Interviewer: The target is PTS sugar transporter subunit IIA, from an unclassified Enterococcus.

Target sequence: MTAEIRLDEKFVLMNVSAKDKKEAVKILANLLEDNGVLSDKKQFIMDIYIREKEGATGIGDGVAIPHGVSSGVEKDAIAVGILKETIYWESVDNEKIKVIVLFAVSTKEYGSSKRHLKMMANVAKVLAHDELKEQLKKAVNAKEVVEIFSQREENLV

Starting binder: MSKREKLILRLMSLDFHINLYEAILKEMAGYSNEKAKEFLRKNVKKLKKRFDEVEEELEEAEQ

A model of the two together, with the target as the first chain:
């Protein structure tokens, strides 16, 4: 068995200690930079905030899906953060968030690359289901998070 | 970054956001969580309106 696209544990941070959105975004952007995803972290973070002004990225049930479509991204990727303590984040249900799925999307390949579409589809399969969102909020290690995303892909067979 | 480049970036970001929410809605099609579906549909409609507004602004800037 080979999953064509799998979330790697190196893109998952557990017990993220952040007091607000700004700190959480910076921590996850640092993770992406450390893994070679970003050529300009500052520009990427700025582009995330430009997007945040267009509407809430908290989709309910303690989950936020911020994204940066940015020239500072070298390759499409996601980072998943499980917060130690919930924080305020503009959400459709006005609940604090526990889980962040941060999308890094390259402007250089936008429209010609299918990578972000596959990432989007995989994330959507997880986030559409209340039980999987609850499992994410209760996850105690990165392996469990990765398995939640992989479990859904395999169950579609 | 020029005004034109900023507007194009906003269109890309709005497009990504719309497609992501639509992908989630598609996966919810067999499920009855109507409150969550309604919120997503409302936000998609709002985002599409924002997209059209930014697209119009870009066309005016290119004249």
């Amino acid at each position: 068995m080979t999953a064509e696209i799998r979330l790697d544990e190196k893109f998952v941070l557990m017990n993220v200690s952040a007091k607000d959105k700004k700190e959480a975004v910076k921590i996850l952007a640092n993770l992406l930079e450390d893994n070679g995803v970003l050529s300009d972290k500052k520009q990427f973070i700025m582009d995330i905030y430009i997007r945040e002004k267009e509407g809430a990225t908290g989709i309910g049930d303690g989950v936020a899906i911020p994204h940066g479509v940015s020239s500072g991204v070298e390759k499409d990727a996601i980072a998943v953060g499980i917060l130690k303590e919930t924080i305020y984040w503009e959400s459709v249900d006005n609940e604090k968030i526990k889980v962040i799925v941060l999308f890094a999307v390259s402007t250089k390949e936008y429209g010609s690359s299918k990578r972000h579409l596959k990432m989007m589809a995989n994330v959507a399969k997880v986030l559409a289901h209340d039980e999987l969102k609850e499992q994410l909020k209760k996850a105690v290690n990165a392996k469990e998070v990765v398995e939640i995303f992989s479990q859904r892909e395999e169950n579609l067979v | 970054m020029s005004k034109r480049e900023k507007l194009i970036l906003r269109l890309m970001s709005l497009d990504f956001h719309i497609n992501l929410y639509e992908a989630i809605l598609k996966e919810m099609a067999g499920y009855s969580n109507e409150k969550a579906k309604e919120f997503l549909r409302k936000n998609v409609k709002k985002l599409k309106k924002r997209f059209d507004e930014v697209e119009e602004e870009l066309e005016e800037a290119e004249q």

Designer: Every structure and change in binding described here is a computed prediction rather than a measurement.

Interviewer: What does E27F do in the binder's first helix?

Designer: Predicted binding is unchanged. Glu27 lies against the target's Ala124 and Lys125, and phenylalanine keeps that footing while reaching target Glu153. Elsewhere, binder Leu9 loses target Val69. The starting design remains the incumbent, the best so far.

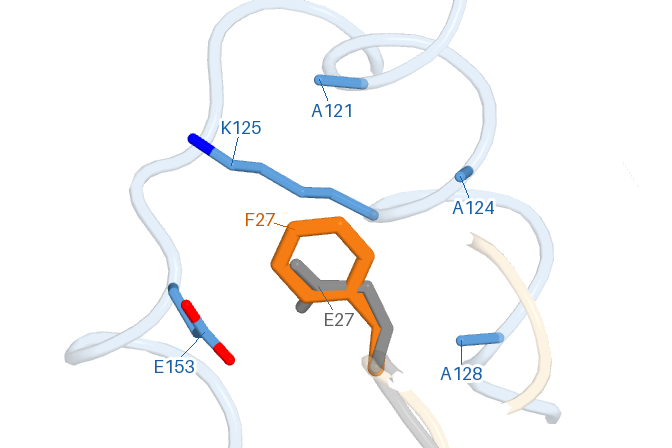
E27F near target Ala124, Lys125 and Glu153, with the old side chain gray, the new one orange and target residues blue. The close-ups each come from a single predicted structure, whose polar contacts are dashed; only those that persist from model to model count as bonds in the text.

Interviewer: And F16I, in the same helix?

Designer: Predicted affinity falls, so Phe16 stays. Its ring nestles among the target's His67, Val69, Phe103, Val105, Tyr110, His116 and Met120. Isoleucine loses Phe103, His116, Met120 and the backbone hydrogen bond to Tyr110. The shorter, branched side chain probably cannot fill this largely hydrophobic pocket.

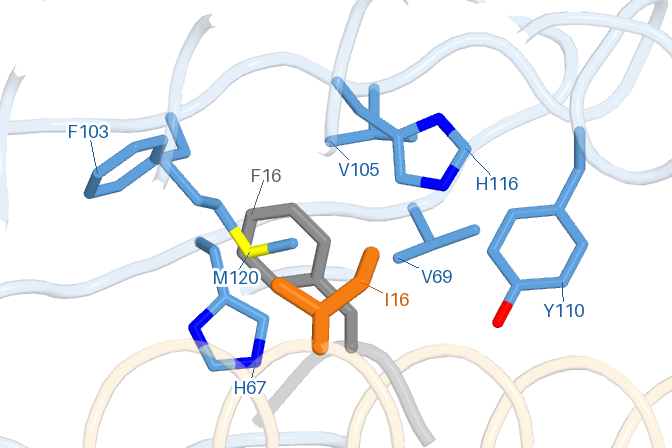
F16I among target His67, Val69, Phe103, Val105, Tyr110, His116 and Met120.

Interviewer: How does L47R fare in the second helix?

Designer: It is predicted to be neutral. Leu47 only grazes target Glu54. Arginine hydrogen-bonds to that residue's backbone instead of pairing with its charge, and the incumbent stands.

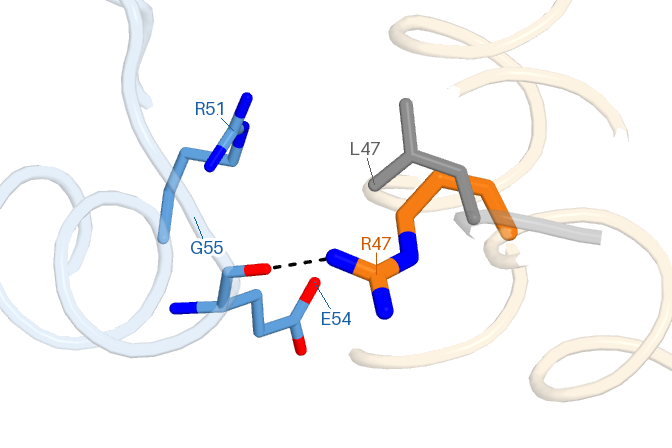
L47R beside target Arg51, Glu54 and Gly55.

Interviewer: What about L9N/L14I/E27L, all in the first helix?

Designer: Predicted affinity holds level, and none is kept. Asn9 gives up leucine's contact with target Val69 and just brushes Thr107. Ile14 sits more firmly against target Glu54, while Leu27 meets target Ala124 and Lys125 as glutamate does. Small gains and losses could be cancelling.

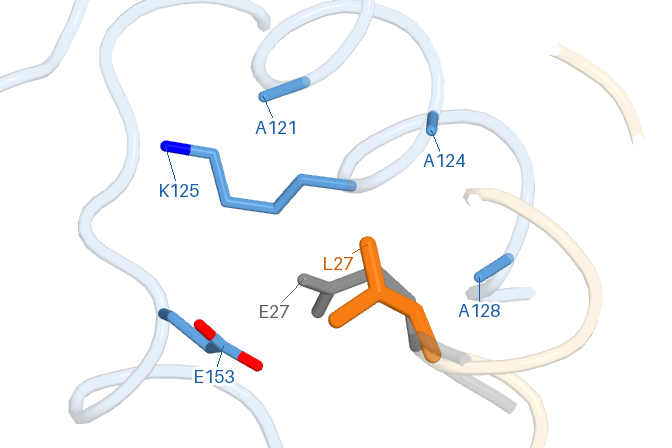
E27L near target Ala124, Lys125 and Ala128.

Interviewer: And L9H/D15F/Y31L?

Designer: Predicted binding stays about the same, as does the incumbent. His9 trades target Val69 for Thr107. Phe15 forfeits aspartate's hold on target Tyr110, and binder Phe16 loses its backbone bond there. In the loop between the helices, Leu31 still touches target His129 but lacks tyrosine's hydrogen bond. New contacts may compensate: binder Asn33 bonds to the backbone of target Ala128, and binder Arg50 rests against target Glu54.

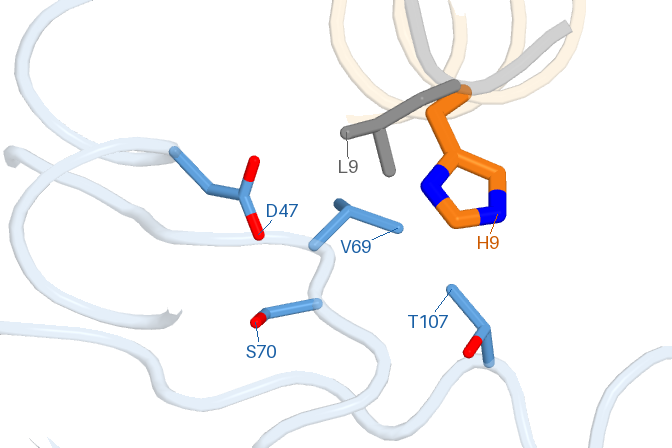
L9H near target Val69, Ser70 and Thr107.

Interviewer: What happens with A36Q, in the second helix?

Designer: Predicted binding is improved. Ala36 makes no lasting contact, whereas glutamine hydrogen-bonds to the target's Ile59 backbone and to Lys133. Its length and an amide that both donates and accepts hydrogen bonds seem to suit this polar spot. This variant becomes the incumbent.

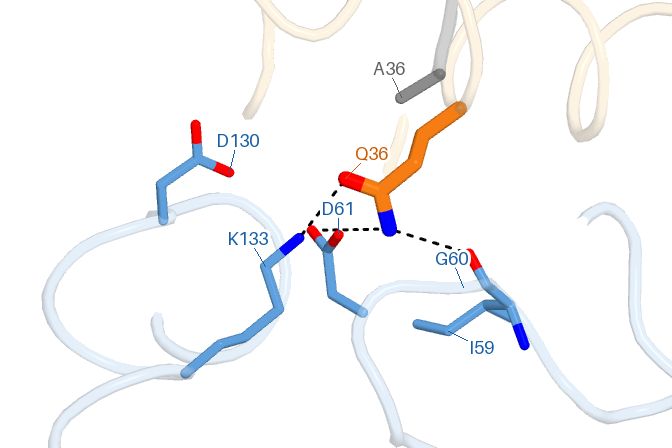
A36Q near target Ile59, Asp61 and Lys133.

Interviewer: And Y31S, in the loop?

Designer: Predicted affinity rises, and Ser31 is carried forward. Tyrosine leans on target His129 and hydrogen-bonds to it, while serine merely skims target Ala128. However, binder Asn33 now bonds to target Asp61 and touches Asp130. The benefit may come from the loop settling differently, since serine itself contacts so little.

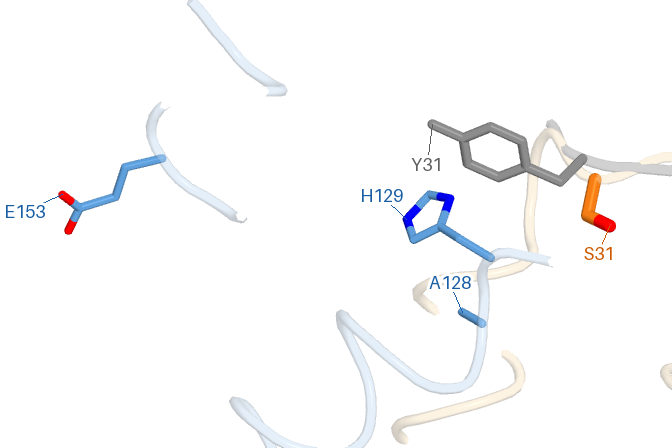
Y31S near target Ala128 and His129.

Interviewer: What does H17R do, midway along the first helix?

Designer: Predicted binding is unchanged. His17 hydrogen-bonds to target Arg51 and lies against it and His67. Arginine keeps His67 and bonds to the backbones of Arg51 and Gly55. Perhaps offsetting that, binder Leu14, Phe16 and Tyr21 lose touch with target Glu54, Val69 and Ile59, respectively. His17 stays.

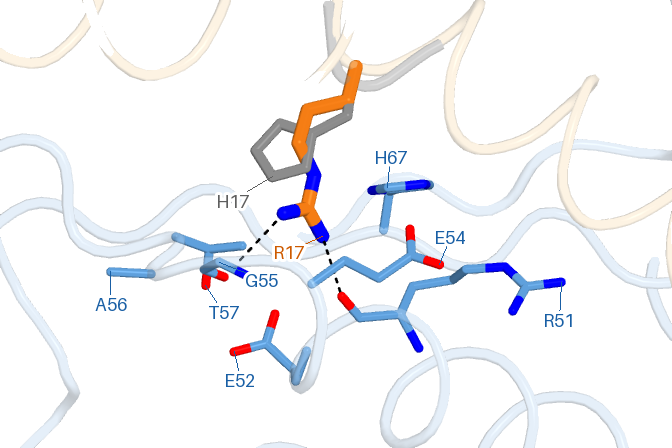
H17R near target Arg51, Gly55 and His67.

Interviewer: What if Q36A puts the alanine back?

Designer: That is expected to hurt. The hydrogen bonds to target Ile59 and Lys133 vanish, binder Asn33 lets go of target Asp61 and Asp130, and binder Phe39 leaves Ile59. Gln36 appears to steady its neighbours as well, and it is retained.

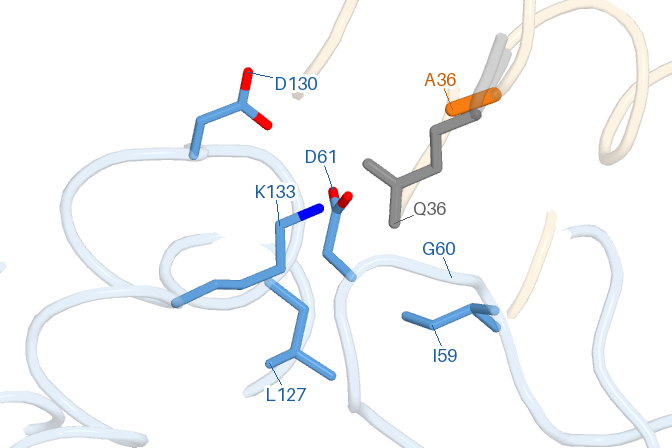
Q36A near target Ile59, Asp61, Asp130 and Lys133.

Interviewer: And M28Y, toward the end of the first helix?

Designer: Predicted affinity is lower, so Met28 remains. Tyrosine preserves methionine's contact with target Ala128 and adds a hydrogen bond to Lys133. But binder Ile24 loses Ala128, and binder Asn33 loses its packing against target Asp130. A rigid ring may fit here less easily than a flexible chain.

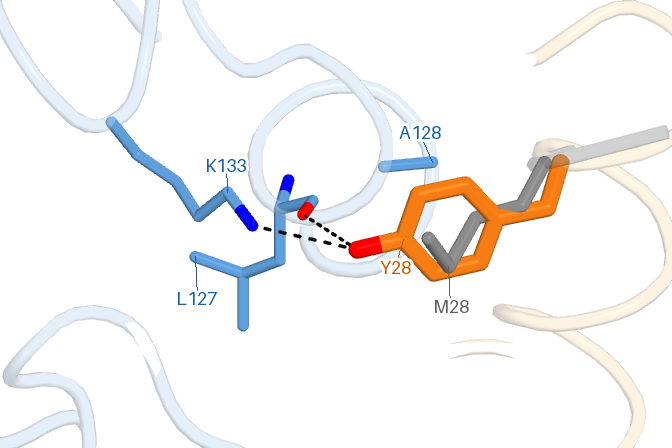
M28Y near target Leu127, Ala128 and Lys133.

Interviewer: How about L20V?

Designer: The mutation is predicted to be neutral. Binder Leu20 reaches the target's Ile65, Phe103 and Met120, and the shorter valine reaches only Met120. The contacts don't explain why that costs so little. The incumbent keeps leucine.

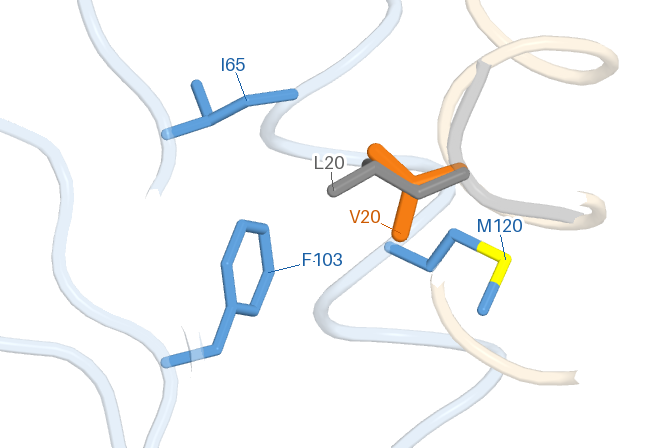
L20V near target Ile65, Phe103 and Met120.

Interviewer: And I24E, a turn further along?

Designer: Predicted binding is sharply reduced, and the variant is dropped. Binder Ile24 sits against target Ala124 and Ala128. With glutamate, no reliable bound arrangement emerges, so its contacts are unknown. A likely cause is the cost of burying a charge against a nonpolar surface.

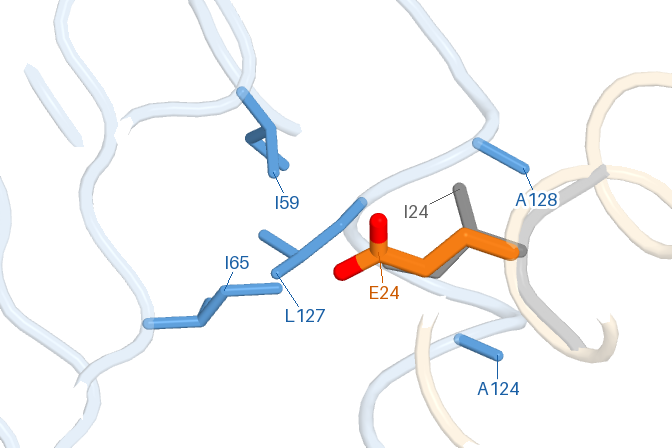
I24E laid onto the earlier design's pose, near target Ile59, Ile65, Ala124, Leu127 and Ala128.

Interviewer: What comes of M28W/Q36W/N43V?

Designer: The combination is predicted to be deleterious and is discarded. Trp28 still meets target Ala128. Trp36 exchanges glutamine's hydrogen bonds for contact with target Val92 and Asp93, and Val43 loses asparagine's faint touch on target Ala56. Binder Ile24 also leaves Ala128, and binder Asn33 loses its bonds to target Asp61 and Asp130. This echoes the separate replacements of Met28 and Gln36, but no single mutation can be blamed.

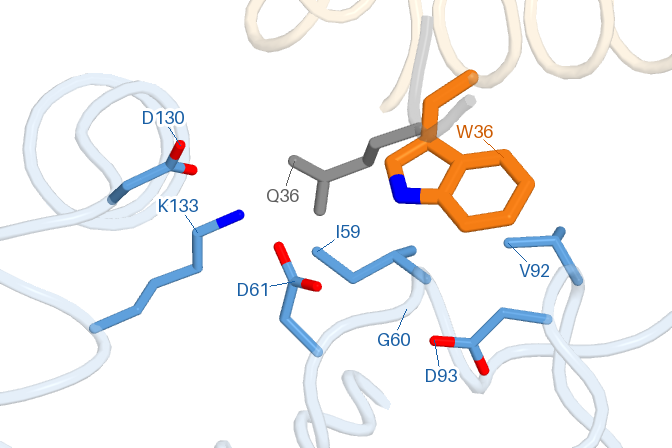
Q36W near target Ile59, Val92, Asp93 and Lys133.

Interviewer: And M12Y/S13G/E27A, in the first helix?

Designer: Together they are expected to help, giving a new incumbent. Tyr12 keeps methionine's contacts with target Thr107 and Tyr110, but loses Val69 and a backbone bond to Tyr110. Gly13 gives up serine's contact with Val69 and makes a backbone hydrogen bond to target Arg51. Ala27 only brushes the target's Ala124, Lys125 and Ala128.

Nearby, binder Leu9 shifts from Val69 to Thr107, binder Leu14 meets Arg51, and binder Arg10 comes close to Arg51's like charge. Binder Tyr21 and Ile24 lose target Ile59 and Ala128, respectively. The helix may be seating itself differently, though the credit cannot be divided among the mutations.

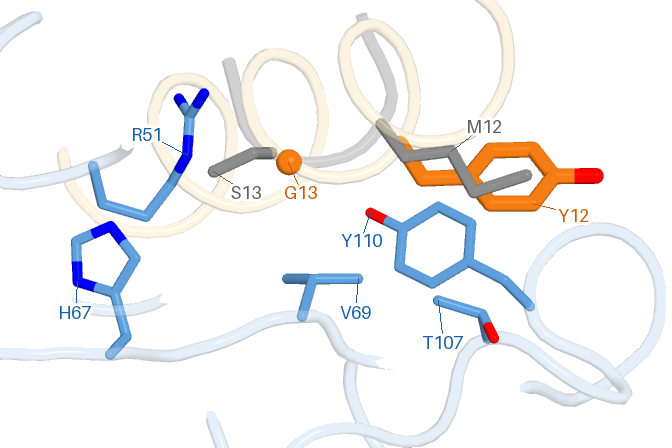
M12Y/S13G near target Arg51, Val69, Thr107 and Tyr110.

Interviewer: What does H17R do on this background?

Designer: This time predicted affinity falls, and His17 is kept. Histidine now rests against target Gly55 and His67 and hydrogen-bonds to His67. Arginine swaps that bond for bonds to the target backbone at Arg51, Gly55 and Ala56. Despite some gains elsewhere, binder Leu14 loses Arg51, binder Ala23 loses target Met120, and binder Lys35 loses its salt bridge to target Asp93. The same mutation evidently depends on its surroundings, perhaps because the reseated helix suits histidine better.

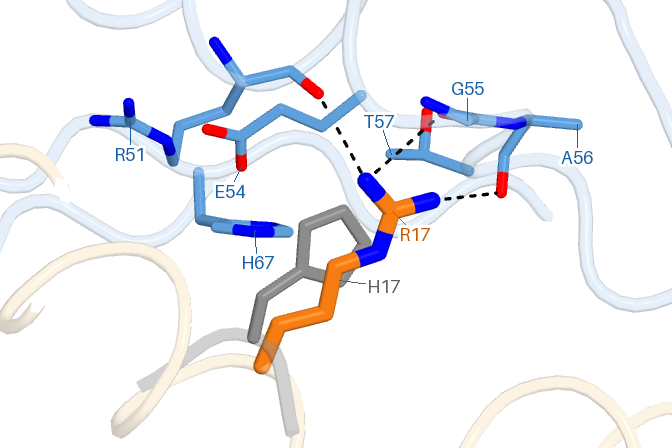
H17R near target Arg51, Gly55, Ala56 and His67.

Interviewer: And I24L?

Designer: Predicted binding is unchanged. Leucine holds isoleucine's contact with target Ala124 and adds Ile59, while binder Asn33 and Lys35 lose their links to target Asp130 and Asp93. Either branched hydrophobic residue seems acceptable, and Ile24 stays.

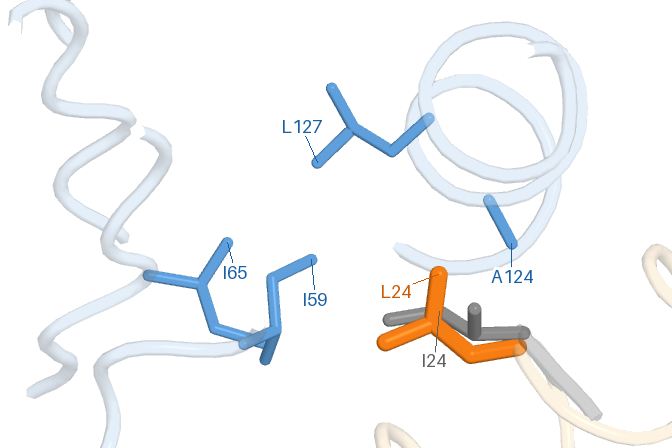
I24L near target Ile59, Ile65, Ala124 and Leu127.

Interviewer: What about A61V, late in the second helix?

Designer: Predicted affinity does not move. Neither alanine nor valine engages the target from this position, and the mutation is not adopted.

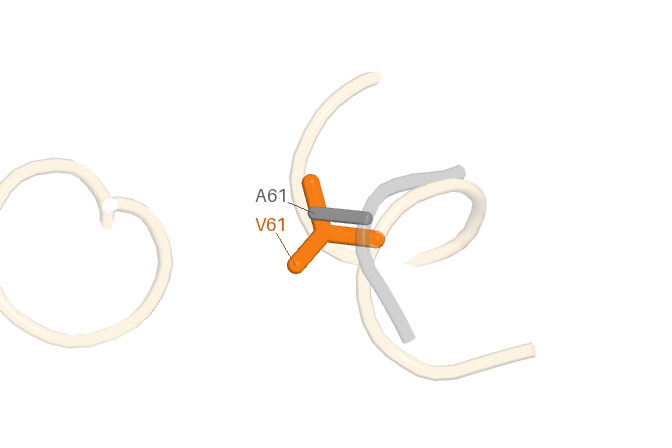
A61V, with no target residue close enough to be drawn.

Interviewer: And S31R, in the loop?

Designer: It is predicted to be neutral, so Ser31 remains. Where serine skims target Ala128, arginine bonds to its backbone and lies against it and His129. Binder Ile24 gains target Leu127 and binder Gln36 bonds to target Asp61, but binder Asn33 loses Asp61 and the Lys35 salt bridge goes. Since a long residue does as well as serine, small size alone cannot explain serine's edge over tyrosine.

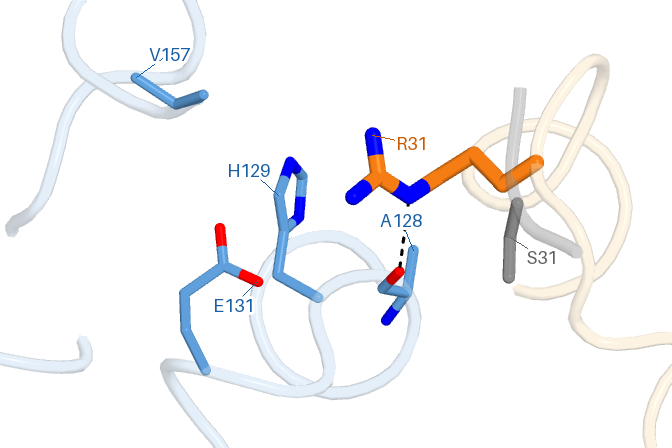
S31R near target Ala128 and His129.

Interviewer: Which design comes out best overall?

Designer: The one carrying M12Y/S13G/E27A/Y31S/A36Q. Its predicted binding is greatly improved over the start, and its interface is modelled with confidence.

Final binder: MSKREKLILRLYGLDFHINLYEAILKAMAGSSNEKQKEFLRKNVKKLKKRFDEVEEELEEAEQ

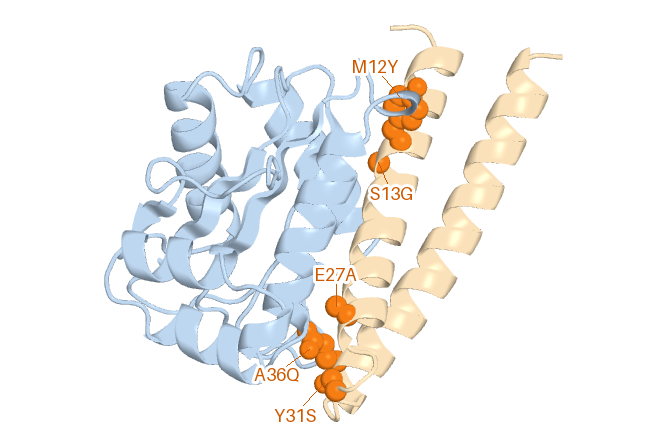
The final complex, with the target pale blue, the binder pale orange and side chains that differ from the start as orange spheres.

Interviewer: What does this target want from a binder?

Designer: The predictions favor a hydrophobic face on the first helix with polar contacts around it. Binder position 16 wants an aromatic ring like phenylalanine in the pocket around target Phe103, His116 and Met120. Position 24 wants a nonpolar residue, isoleucine or leucine, against target Ala124, and position 28 does best with flexible methionine against Ala128. Position 20 contacts the same hydrophobic surface but tolerates valine.

Among the binder's polar residues, Gln36 has the clearest support, linking the target's Ile59 backbone and Lys133. Histidine is the safer choice at 17, and serine or arginine suits 31, where the loop lets Asn33 reach the target's aspartates. Tyr12, Gly13 and Ala27 are favored as a set. Binder Arg10 and Arg50 form salt bridges with target Glu54, though neither is tested by mutation.

The predictions argue against glutamate at 24, a smaller branched residue at 16, bulky rings at 28 and giving up the glutamine at 36. They also caution against judging a mutation by its new hydrogen bonds alone, since its neighbours may lose contacts in exchange.